# Designing an antibody Fv against nicotinic acid mononucleotide adenyltransferase

The target, from Flavobacteriaceae: MKNLILIFAMLFTATLMAQNDKPLLEKEGDMVKATYYHDNGEIAQIGFYKDGKVHGKWKAYNLSGKKIAMGQYENGKKIGKWFFWTEDGTLNEVDYNDSRIVNVTKWKNSNPVVINK

The starting heavy (HC) and light (LC) variable domains, each numbered sequentially: VH: EVQLQESGPSLVKPSQTLSLTCSVTGDSIISNGWSWIRKFPGNKLEYMGYIFIFGRIYYHPSLKSRISITRDTSKNQYYLQLNSVTTEDTATYYCARIRMDYWGQGTSVTVSS VL: DIVLTQSPATLSVTPGDSVSLSCRASQSISNILHWYQQKSHESPRLLIKYATTSMSGIPSRFSGSGSGTDFTLSINSVETEDFGMYFCQQVNSKPFTFGGGTKLEIK

The two are predicted to dock like this:
Amino acid sequence: MKNLILIFAMLFTATLMAQNDKPLLEKEGDMVKATYYHDNGEIAQIGFYKDGKVHGKWKAYNLSGKKIAMGQYENGKKIGKWFFWTEDGTLNEVDYNDSRIVNVTKWKNSNPVVINK
Amino acid sequence: EVQLQESGPSLVKPSQTLSLTCSVTGDSIISNGWSWIRKFPGNKLEYMGYIFIFGRIYYHPSLKSRISITRDTSKNQYYLQLNSVTTEDTATYYCARIRMDYWGQGTSVTVSS
Amino acid sequence: DIVLTQSPATLSVTPGDSVSLSCRASQSISNILHWYQQKSHESPRLLIKYATTSMSGIPSRFSGSGSGTDFTLSINSVETEDFGMYFCQQVNSKPFTFGGGTKLEIK
């Protein structure tokens, strides 16, 4: 039965490969640092959990390792300034309060563009 | 400096299992992803698969029934097993870090009677 | 599977010439393409990652360009040490695939 258990574990591995978003978790004080990876080995997201909720600084990256999002959470909710980069080089600076959008500033090719929220 | 080195037999008979070892220095095997690549006669390269952190595995679909990639964290090594080889498996085999920035020197394997 | 077609298959040049090597993908792979050099009896060496980013220690005469389906590796003023095989690789989609290679050889 050990060979059958190994075969079943290999089938679970194929099923677990469908759960490819399992992060590396590392304790840092009262928080847990989480690192998520793309299939090509680049970091996809990195951030922290506190008391089981997203907390502190979080960053996201595309398949080539370029940053596409950055900001902060507090108790599972977006707070403060968030930065979102689009593929055309546009940077969206978004101010949050308790996950609600308060303000948006768009920067195109390093030049700010005021956007009505 | 990260270094990888392949070792194993240079000659394997058809229907046998090819077993290769990659020894890694300058990096911890458990904190990264590790690949096997082979180069056929005629300069054709094939990405065979990887083992990643927590032991997550990827195999090329054409090899999925015959390939096994494993590791031994105490030796800082990872391994390739390829079952039921044929002459079509004759190639130079490389180990490489998953981001492809560090490669081993390669080991030539001939499958012949 | 994504097919990468490299052209030309062989490029015969004199040191000092400037050359361009082509890699064409069968479907868009964004910028998720790597370039490798492999000299005789050596392992592949990653030159350019993600179409345009030179690896540390790579001579400035090497540069990459392109996005989507068309990619180019340029070598300005080829040196005698540059002769060998050049491969492109996509890591956008599994299975990850390589091009057939371009051999850069002395005329």
């Amino acid at each position: 039965m050990k060979n059958l258990i190994l075969i079943f574990a290999m089938l679970f591995t194929a099923t677990l490969m469908a759960q490819n978003d399992k992060p590396l978790l590392e304790k840092e004080g009262d928080m847990v640092k989480a690192t998520y990876y793309h299939d090509n080995g680049e970091i996809a997201q990195i951030g922290f959990y506190k008391d089981g909720k997203v907390h502190g600084k979080w960053k996201a990256y595309n398949l080539s390792g370029k940053k596409i999002a950055m900001g902060q959470y507090e108790n599972g909710k977006k707070i403060g300034k968030w930065f979102f980069w689009t593929e055309d080089g546009t940077l969206n600076e978004v101010d949050y309060n308790d996950s609600r959008i308060v303000n948006v500033t768009k920067w195109k090719n390093s030049n700010p563009v005021v956007i009505n929220k | 400096e990260v270094q990888l080195q392949e070792s194993g037999p240079s000659l394997v008979k058809p229907s046998q299992t090819l077993s290769l070892t990659c020894s890694v220095t300058g990096d911890s095997i458990i904190s990264n992803g590790w690949s096997w690549i082979r180069k056929f006669p005629g300069n054709k390269l094939e990405y065979m698969g990887y083992i990643f952190i927590f032991g997550r595995i990827y195999y090329h679909p054409s090899l999925k029934s015959r390939i096994s990639i494993t590791r031994d964290t105490s030796k800082n090594q990872y391994y390739l097993q390829l079952n039921s080889v044929t002459t079509e498996d004759t190639a130079t085999y490389y180990c490489a870090r998953i981001r492809m920035d560090y490669w081993g020197q390669g080991t030539s394997v001939t499958v012949s009677s | 599977d994504i097919v990468l077609t490299q052209s030309p298959a062989t490029l015969s040049v004199t040191p000092g010439d400037s050359v361009s090597l082509s890699c064409r993908a069968s479907q868009s792979i964004s910028n998720i393409l790597h370039w490798y050099q492999q000299k005789s009896h050596e392992s592949p060496r990653l030159l350019i990652k993600y179409a345009t980013t030179s690896m540390s220690g790579i001579p400035s005469r090497f540069s990459g360009s392109g996005s989507g389906t068309d990619f180019t590796l340029s070598i300005n003023s080829v040196e005698t040490e540059d002769f060998g095989m050049y491969f492109c690789q996509q890591v956008n989609s599994k299975p990850f695939t390589f091009g057939g290679g371009t051999k850069l050889e002395i005329k």

All structures and binding outcomes here are computed predictions, not measurements.

## Around CDR-H2

Where does the HC R56L and Y58R mutant stand against the starting design? Behind it in predicted binding. The mutations move a positive charge along CDR-H2 and remove an aromatic ring. Neither design can be placed reliably on the target, so contacts offer no explanation. The start remains the current lead.

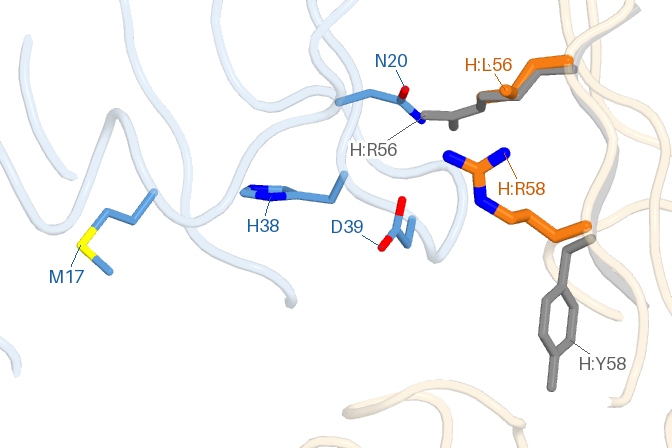
HC R56L and Y58R near target N20, H38 and D39, with old side chains gray, new ones orange and target residues blue. The close-ups each come from a single predicted structure, whose polar contacts are dashed; only those that persist from model to model count as bonds in the text.

How would binding shift with HC F52L and G55E? It is predicted to weaken. Leucine replaces a flat ring, and glutamate puts a charge where flexible glycine was. The binding position stays uncertain, leaving the cause open.

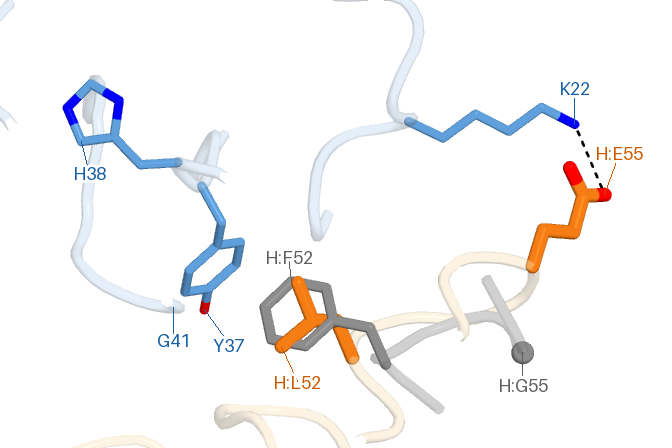
HC F52L and G55E near target K22, Y37, H38 and G41.

Is the HC F54R and I98T mutant a stronger binder than the current lead? No, the two are predicted to be about equivalent. Contacts do emerge: HC R54 lies along target K22, P23 and L24 and hydrogen-bonds to the P23 backbone, while HC T98, in CDR-H3, meets target N40. With no clear gain, neither mutation is kept.

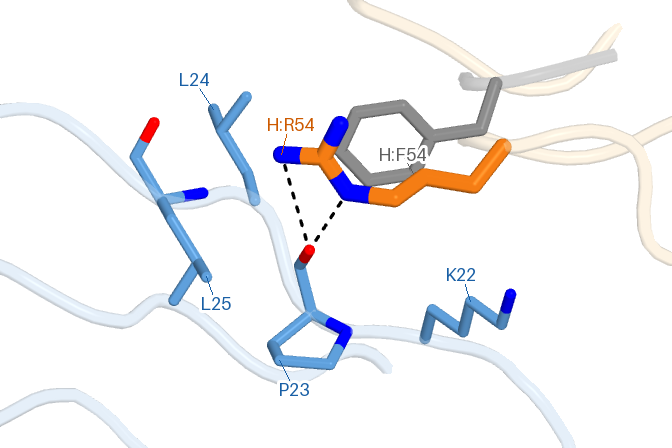
HC F54R beside target K22, P23, L24 and L25.

## CDR-L3 together with CDR-H2

Would HC Y58S with LC F96P strengthen the grip? No, the modelled grip weakens. Both mutations remove aromatic surface, and proline also constrains the CDR-L3 backbone, but without a dependable model of the complex neither can be blamed.

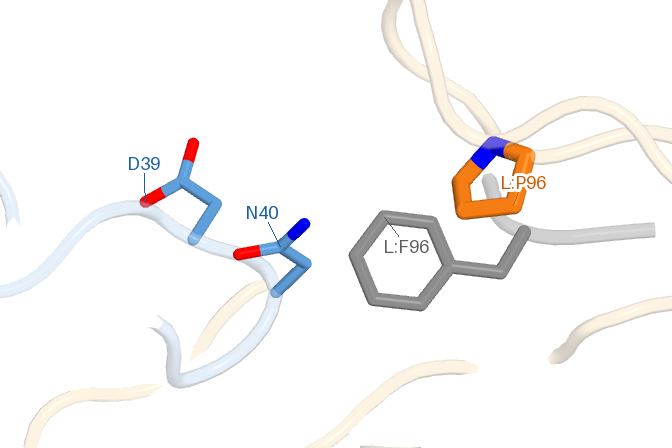
LC F96P near target D39 and N40.

How does binding shift, if at all, with LC V91T and N92P? Downward, in the prediction. Threonine adds a hydroxyl at about valine's size, and proline removes a backbone hydrogen-bond donor. Again, no trustworthy contacts account for the drop.

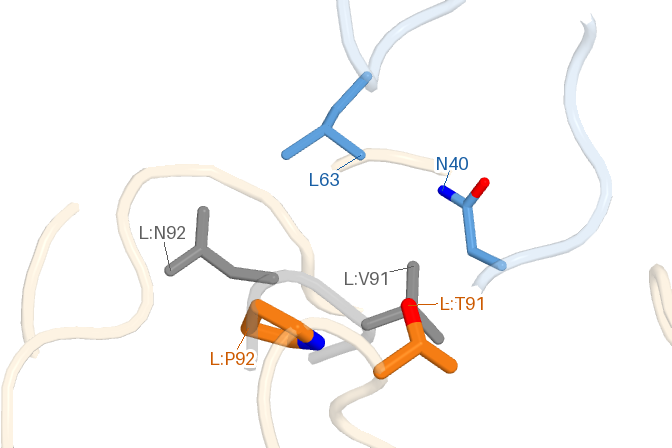
LC V91T and N92P near target N40 and L63.

Would I regret ordering HC I57L with LC N92Q? Not really, as predicted binding is about unchanged. HC L57 finds no lasting partner, and the longer amide of LC Q92 only grazes target L63. The start is still the current lead.

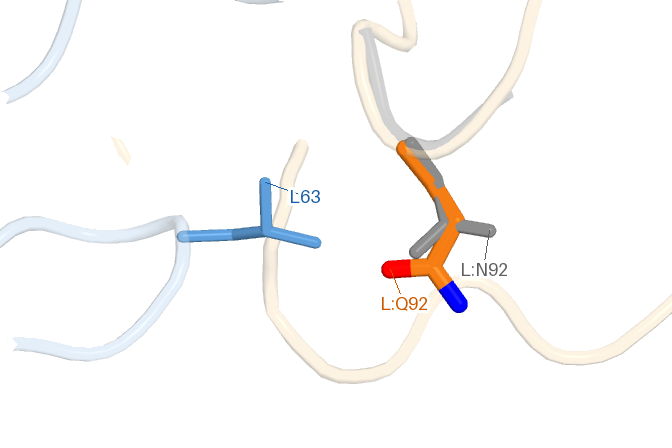
LC N92Q beside target L63.

Where does the HC I53N and LC N92W mutant stand against the current lead? Far ahead in predicted binding, and the Fv now settles into a defined position. LC W92 rests against target L63, while HC N53 has no consistent contact yet. A broad indole plausibly covers leucine better than asparagine or glutamine can, though the paired mutations cannot be credited separately. Both are carried forward.

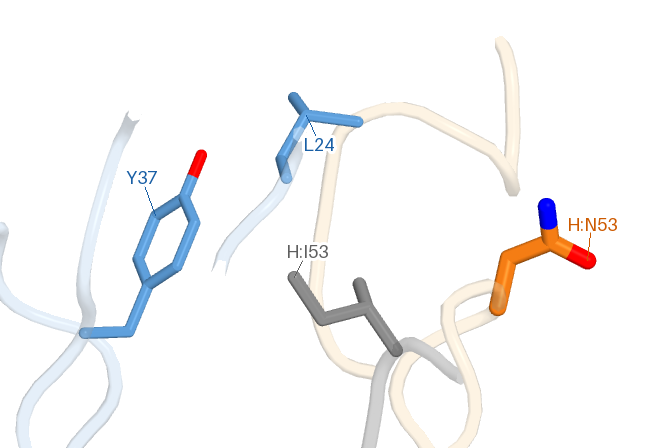
HC I53N near target L24 and Y37.

## The loops facing target D39 to E42

How would binding shift with HC R56N plus LC Y50H, V91Y and K94G? It is expected to weaken sharply, and the defined placement is lost. In the current lead, HC R56 forms salt bridges with target D21 and D39 and hydrogen-bonds to the target Y37 backbone. LC K94 also pairs with target D39, and LC V91 sits against target N40. LC Y50, in CDR-L2, spans target E42, L63 and S64, hydrogen-bonding to E42 and the L63 backbone.

The mutant strips positive charge from around D39, shortens the tyrosine's reach and puts a bulky ring in valine's place. Any of these could contribute.

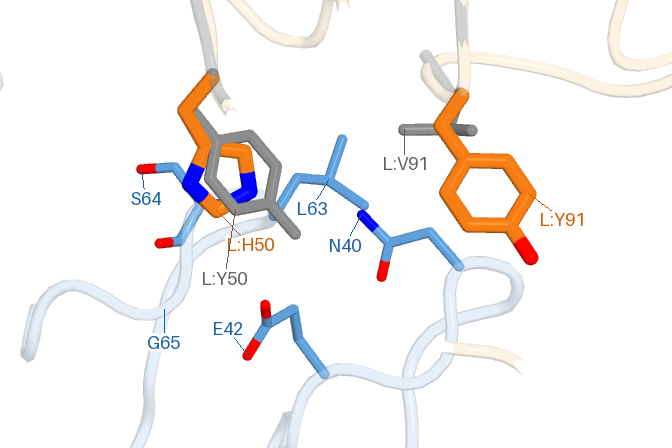
LC Y50H and V91Y, laid onto the earlier design's pose, near target N40, E42, L63 and S64.

Is the HC I30Q and LC Y50L mutant a stronger binder? No, it is predicted to be much weaker. HC I30, in CDR-H1, only brushes target L24, and glutamine gives up that touch. LC L50 keeps contact with target S64 but loses tyrosine's packing and hydrogen bonds at target E42 and L63. That larger loss is the likelier cause, since leucine has neither the ring nor the hydroxyl.

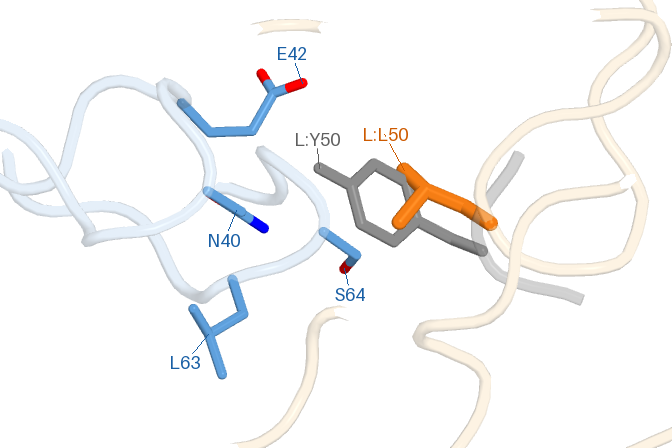
LC Y50L near target N40, E42, L63 and S64.

Would HC I98T with LC K94R strengthen the grip? Yes, the modelled grip strengthens. HC I98 touches target G41, whereas the smaller, polar threonine lies against both N40 and G41. LC R94 preserves lysine's packing and salt bridge with target D39. Elsewhere, the HC N32 backbone gains a hydrogen bond to target Y37, and HC R99 meets target E42.

The Fv may simply seat better on this polar loop. HC I98T brought no clear gain alongside F54R earlier, so its value may depend on context. Both mutations join the current lead.

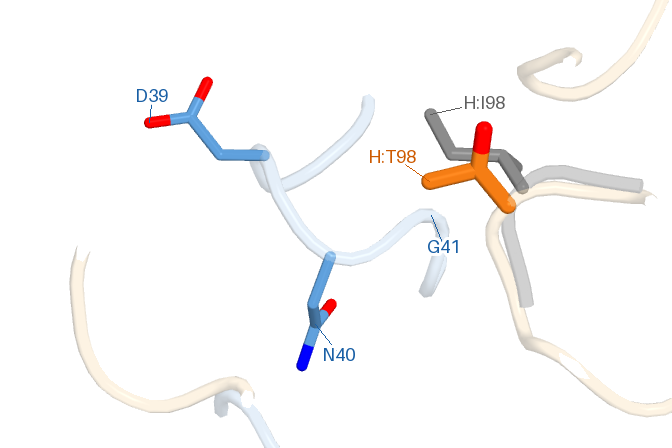
HC I98T beside target D39, N40 and G41.

How does binding shift, if at all, with HC F52A and R56N? Steeply downward in the prediction, with no reliable placement left. Alanine removes the HC F52 ring that lies on target Y37 and G41. Asparagine is neutral and shorter than HC R56, which pairs with target D39 and bonds to the target Y37 backbone. Every mutant replacing R56 has fared worse, suggesting that it matters, though it never changes alone.

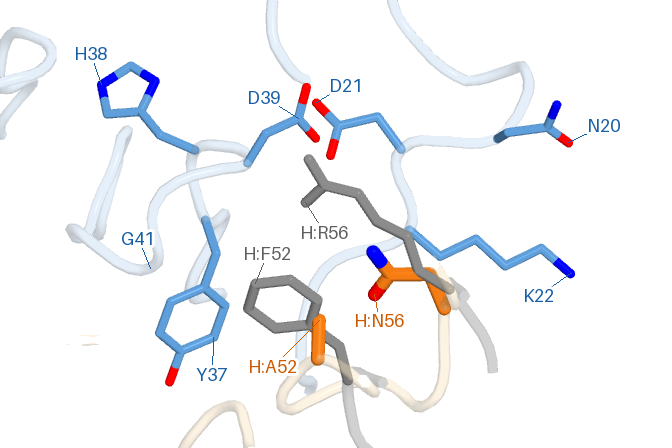
HC R56N and F52A, laid onto the earlier design's pose, near target D21, Y37, D39 and G41.

Would I regret ordering HC S31Y, Y50F, F54L and R99D? Probably, because predicted binding gets far worse and the complex becomes uncertain. In the current lead, HC S31 only skims target L24 and Y37, as HC F54 does target K22 and P23. The other mutations disturb firmer contacts. HC Y50F deletes the hydroxyl that hydrogen-bonds to target D39, and HC R99D puts a negative charge where arginine lies against acidic target E42. These are plausible causes, but neither is isolated.

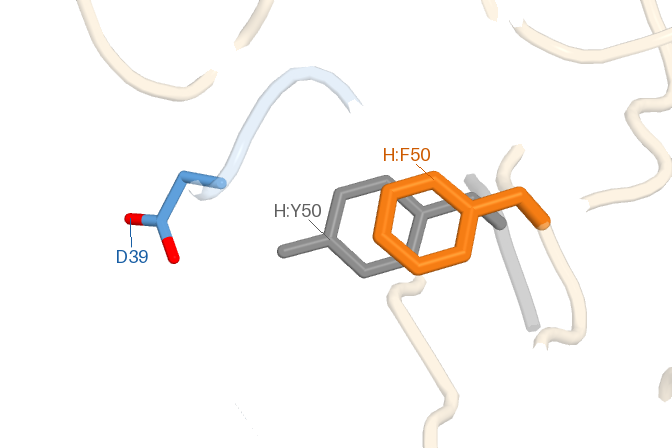
HC Y50F beside target D39.

## The loops facing target K22 to L24

Where does the HC S31R, F54Q, G55E and I57T mutant stand against the current lead? Ahead in predicted binding. Where HC F54 makes only glancing contact, Q54 presses against target K22 and hydrogen-bonds to the target P23 backbone. HC E55 adds a light touch on target K22, which HC R56 now contacts too. HC R31 extends serine's faint contacts to target E26, and HC position 57 still has no regular partner.

Glutamine's amide seems suited to the exposed backbone, and the new charges may complement target K22 and E26. Credit remains shared, particularly as G55E also appeared in a weaker mutant. All four mutations are kept.

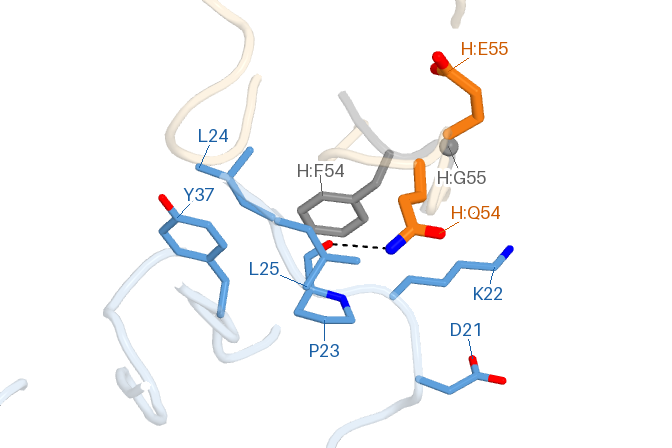
HC F54Q and G55E near target D21, K22, P23 and L24.

How would binding shift with HC Q54L, T98I and R99S plus LC F96N? It is expected to fall greatly, and the model no longer settles on a position. Leucine cannot make HC Q54's side-chain hydrogen bond to target P23. The other mutations all disturb residues facing one target loop: HC T98 on N40 and G41, HC R99 on G41 and E42, and LC F96 on D39 and N40. Losing a hydroxyl, a long charged side chain and a ring together probably spoils that fit.

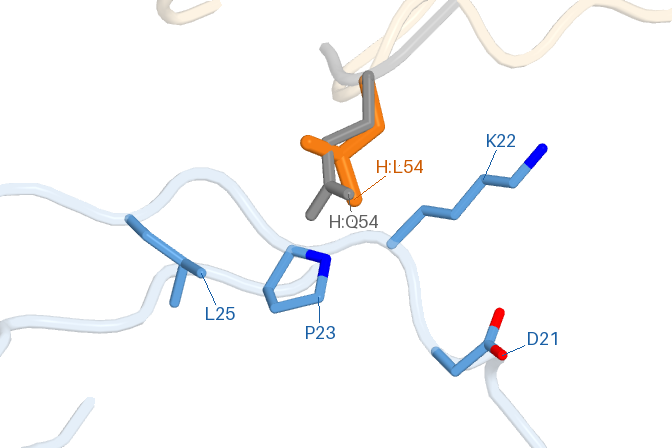
HC Q54L, laid onto the earlier design's pose, near target D21, K22, P23 and L25.

Is the HC Q54D and LC Y50Q mutant a stronger binder? No, it is predicted to be far weaker. HC D54 still touches target K22, but its hydrogen bond moves from the P23 backbone to that of K22. HC N53 loses its bond to target P23, and HC R56 its bond to target Y37, although some new packing appears nearby.

LC Q50 retains only target S64, just as leucine did. Since both polar and nonpolar replacements lose target E42 and L63, tyrosine's combination of ring, reach and hydroxyl appears important.

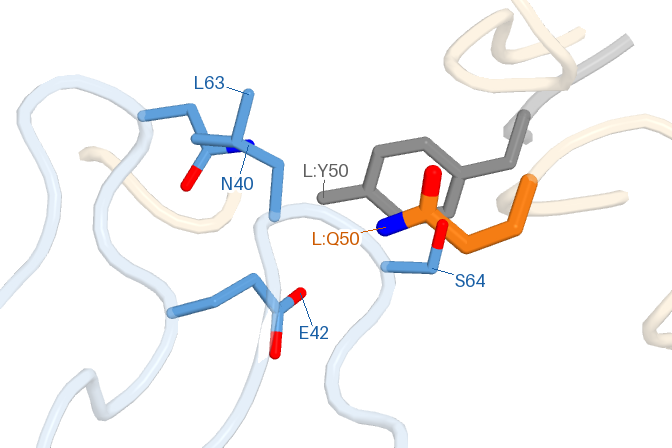
LC Y50Q near target N40, E42, L63 and S64.

Would HC R31P with N53T strengthen the grip? No, the modelled grip weakens. HC P31 gains firmer contact with target L24 and a backbone hydrogen bond to target Y37, but HC N32 loses its own bond to that tyrosine. In the current lead, HC N53 hydrogen-bonds to the backbone of target K22 and P23 and rests on L24, whereas threonine holds none of these contacts. HC Q54 also switches its bond from target P23 to K22. Asparagine's longer reach probably matters, though proline may also distort its loop.

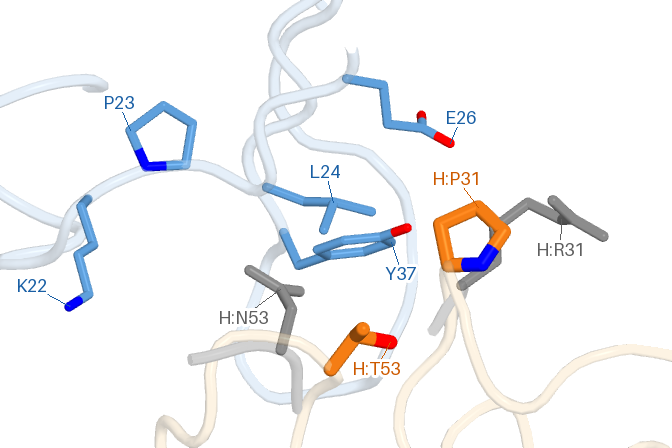
HC N53T and R31P near target K22, P23, L24, E26 and Y37.

## What this target wants from a binder

The best design carries HC S31R, I53N, F54Q, G55E, I57T and I98T with LC N92W and K94R. It is predicted to bind far better than the start, through a confidently modelled interface.

Its sequence: VH: EVQLQESGPSLVKPSQTLSLTCSVTGDSIIRNGWSWIRKFPGNKLEYMGYIFNQERTYYHPSLKSRISITRDTSKNQYYLQLNSVTTEDTATYYCARTRMDYWGQGTSVTVSS VL: DIVLTQSPATLSVTPGDSVSLSCRASQSISNILHWYQQKSHESPRLLIKYATTSMSGIPSRFSGSGSGTDFTLSINSVETEDFGMYFCQQVWSRPFTFGGGTKLEIK

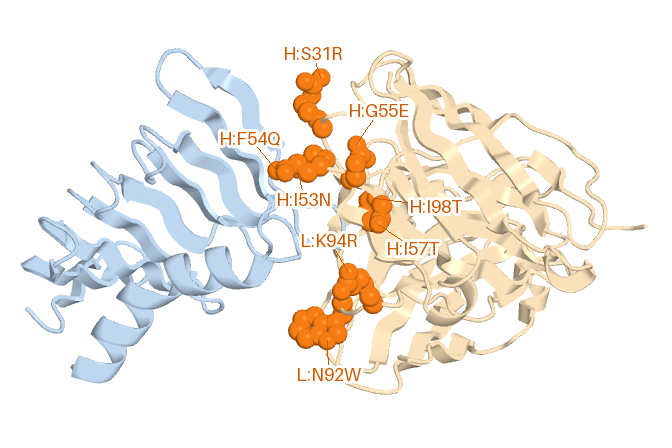
The whole final complex, with the target pale blue, the binder pale orange and side chains that differ from the start as orange spheres.

The predictions favor surrounding target D39 with positive charges at HC R56 and LC R94 and a hydroxyl from HC Y50. Along the rest of that loop, they favor compact HC T98 and LC V91, aromatic HC F52 and LC F96, and long, basic HC R99 beside target E42.

On one flank, they favor tyrosine at LC 50 to bridge target E42, L63 and S64, supported by nonpolar LC I32 and W92 against L63. On the other, they favor amides at HC N53 and Q54 to bond with the backbone of target K22 and P23, with the HC N32 backbone holding target Y37.

They disfavor removing positive charge near target D39 and E42, replacing the contacting tyrosines, or shrinking the interface rings and amides. Because every mutant combines mutations, these preferences for individual positions remain inferences.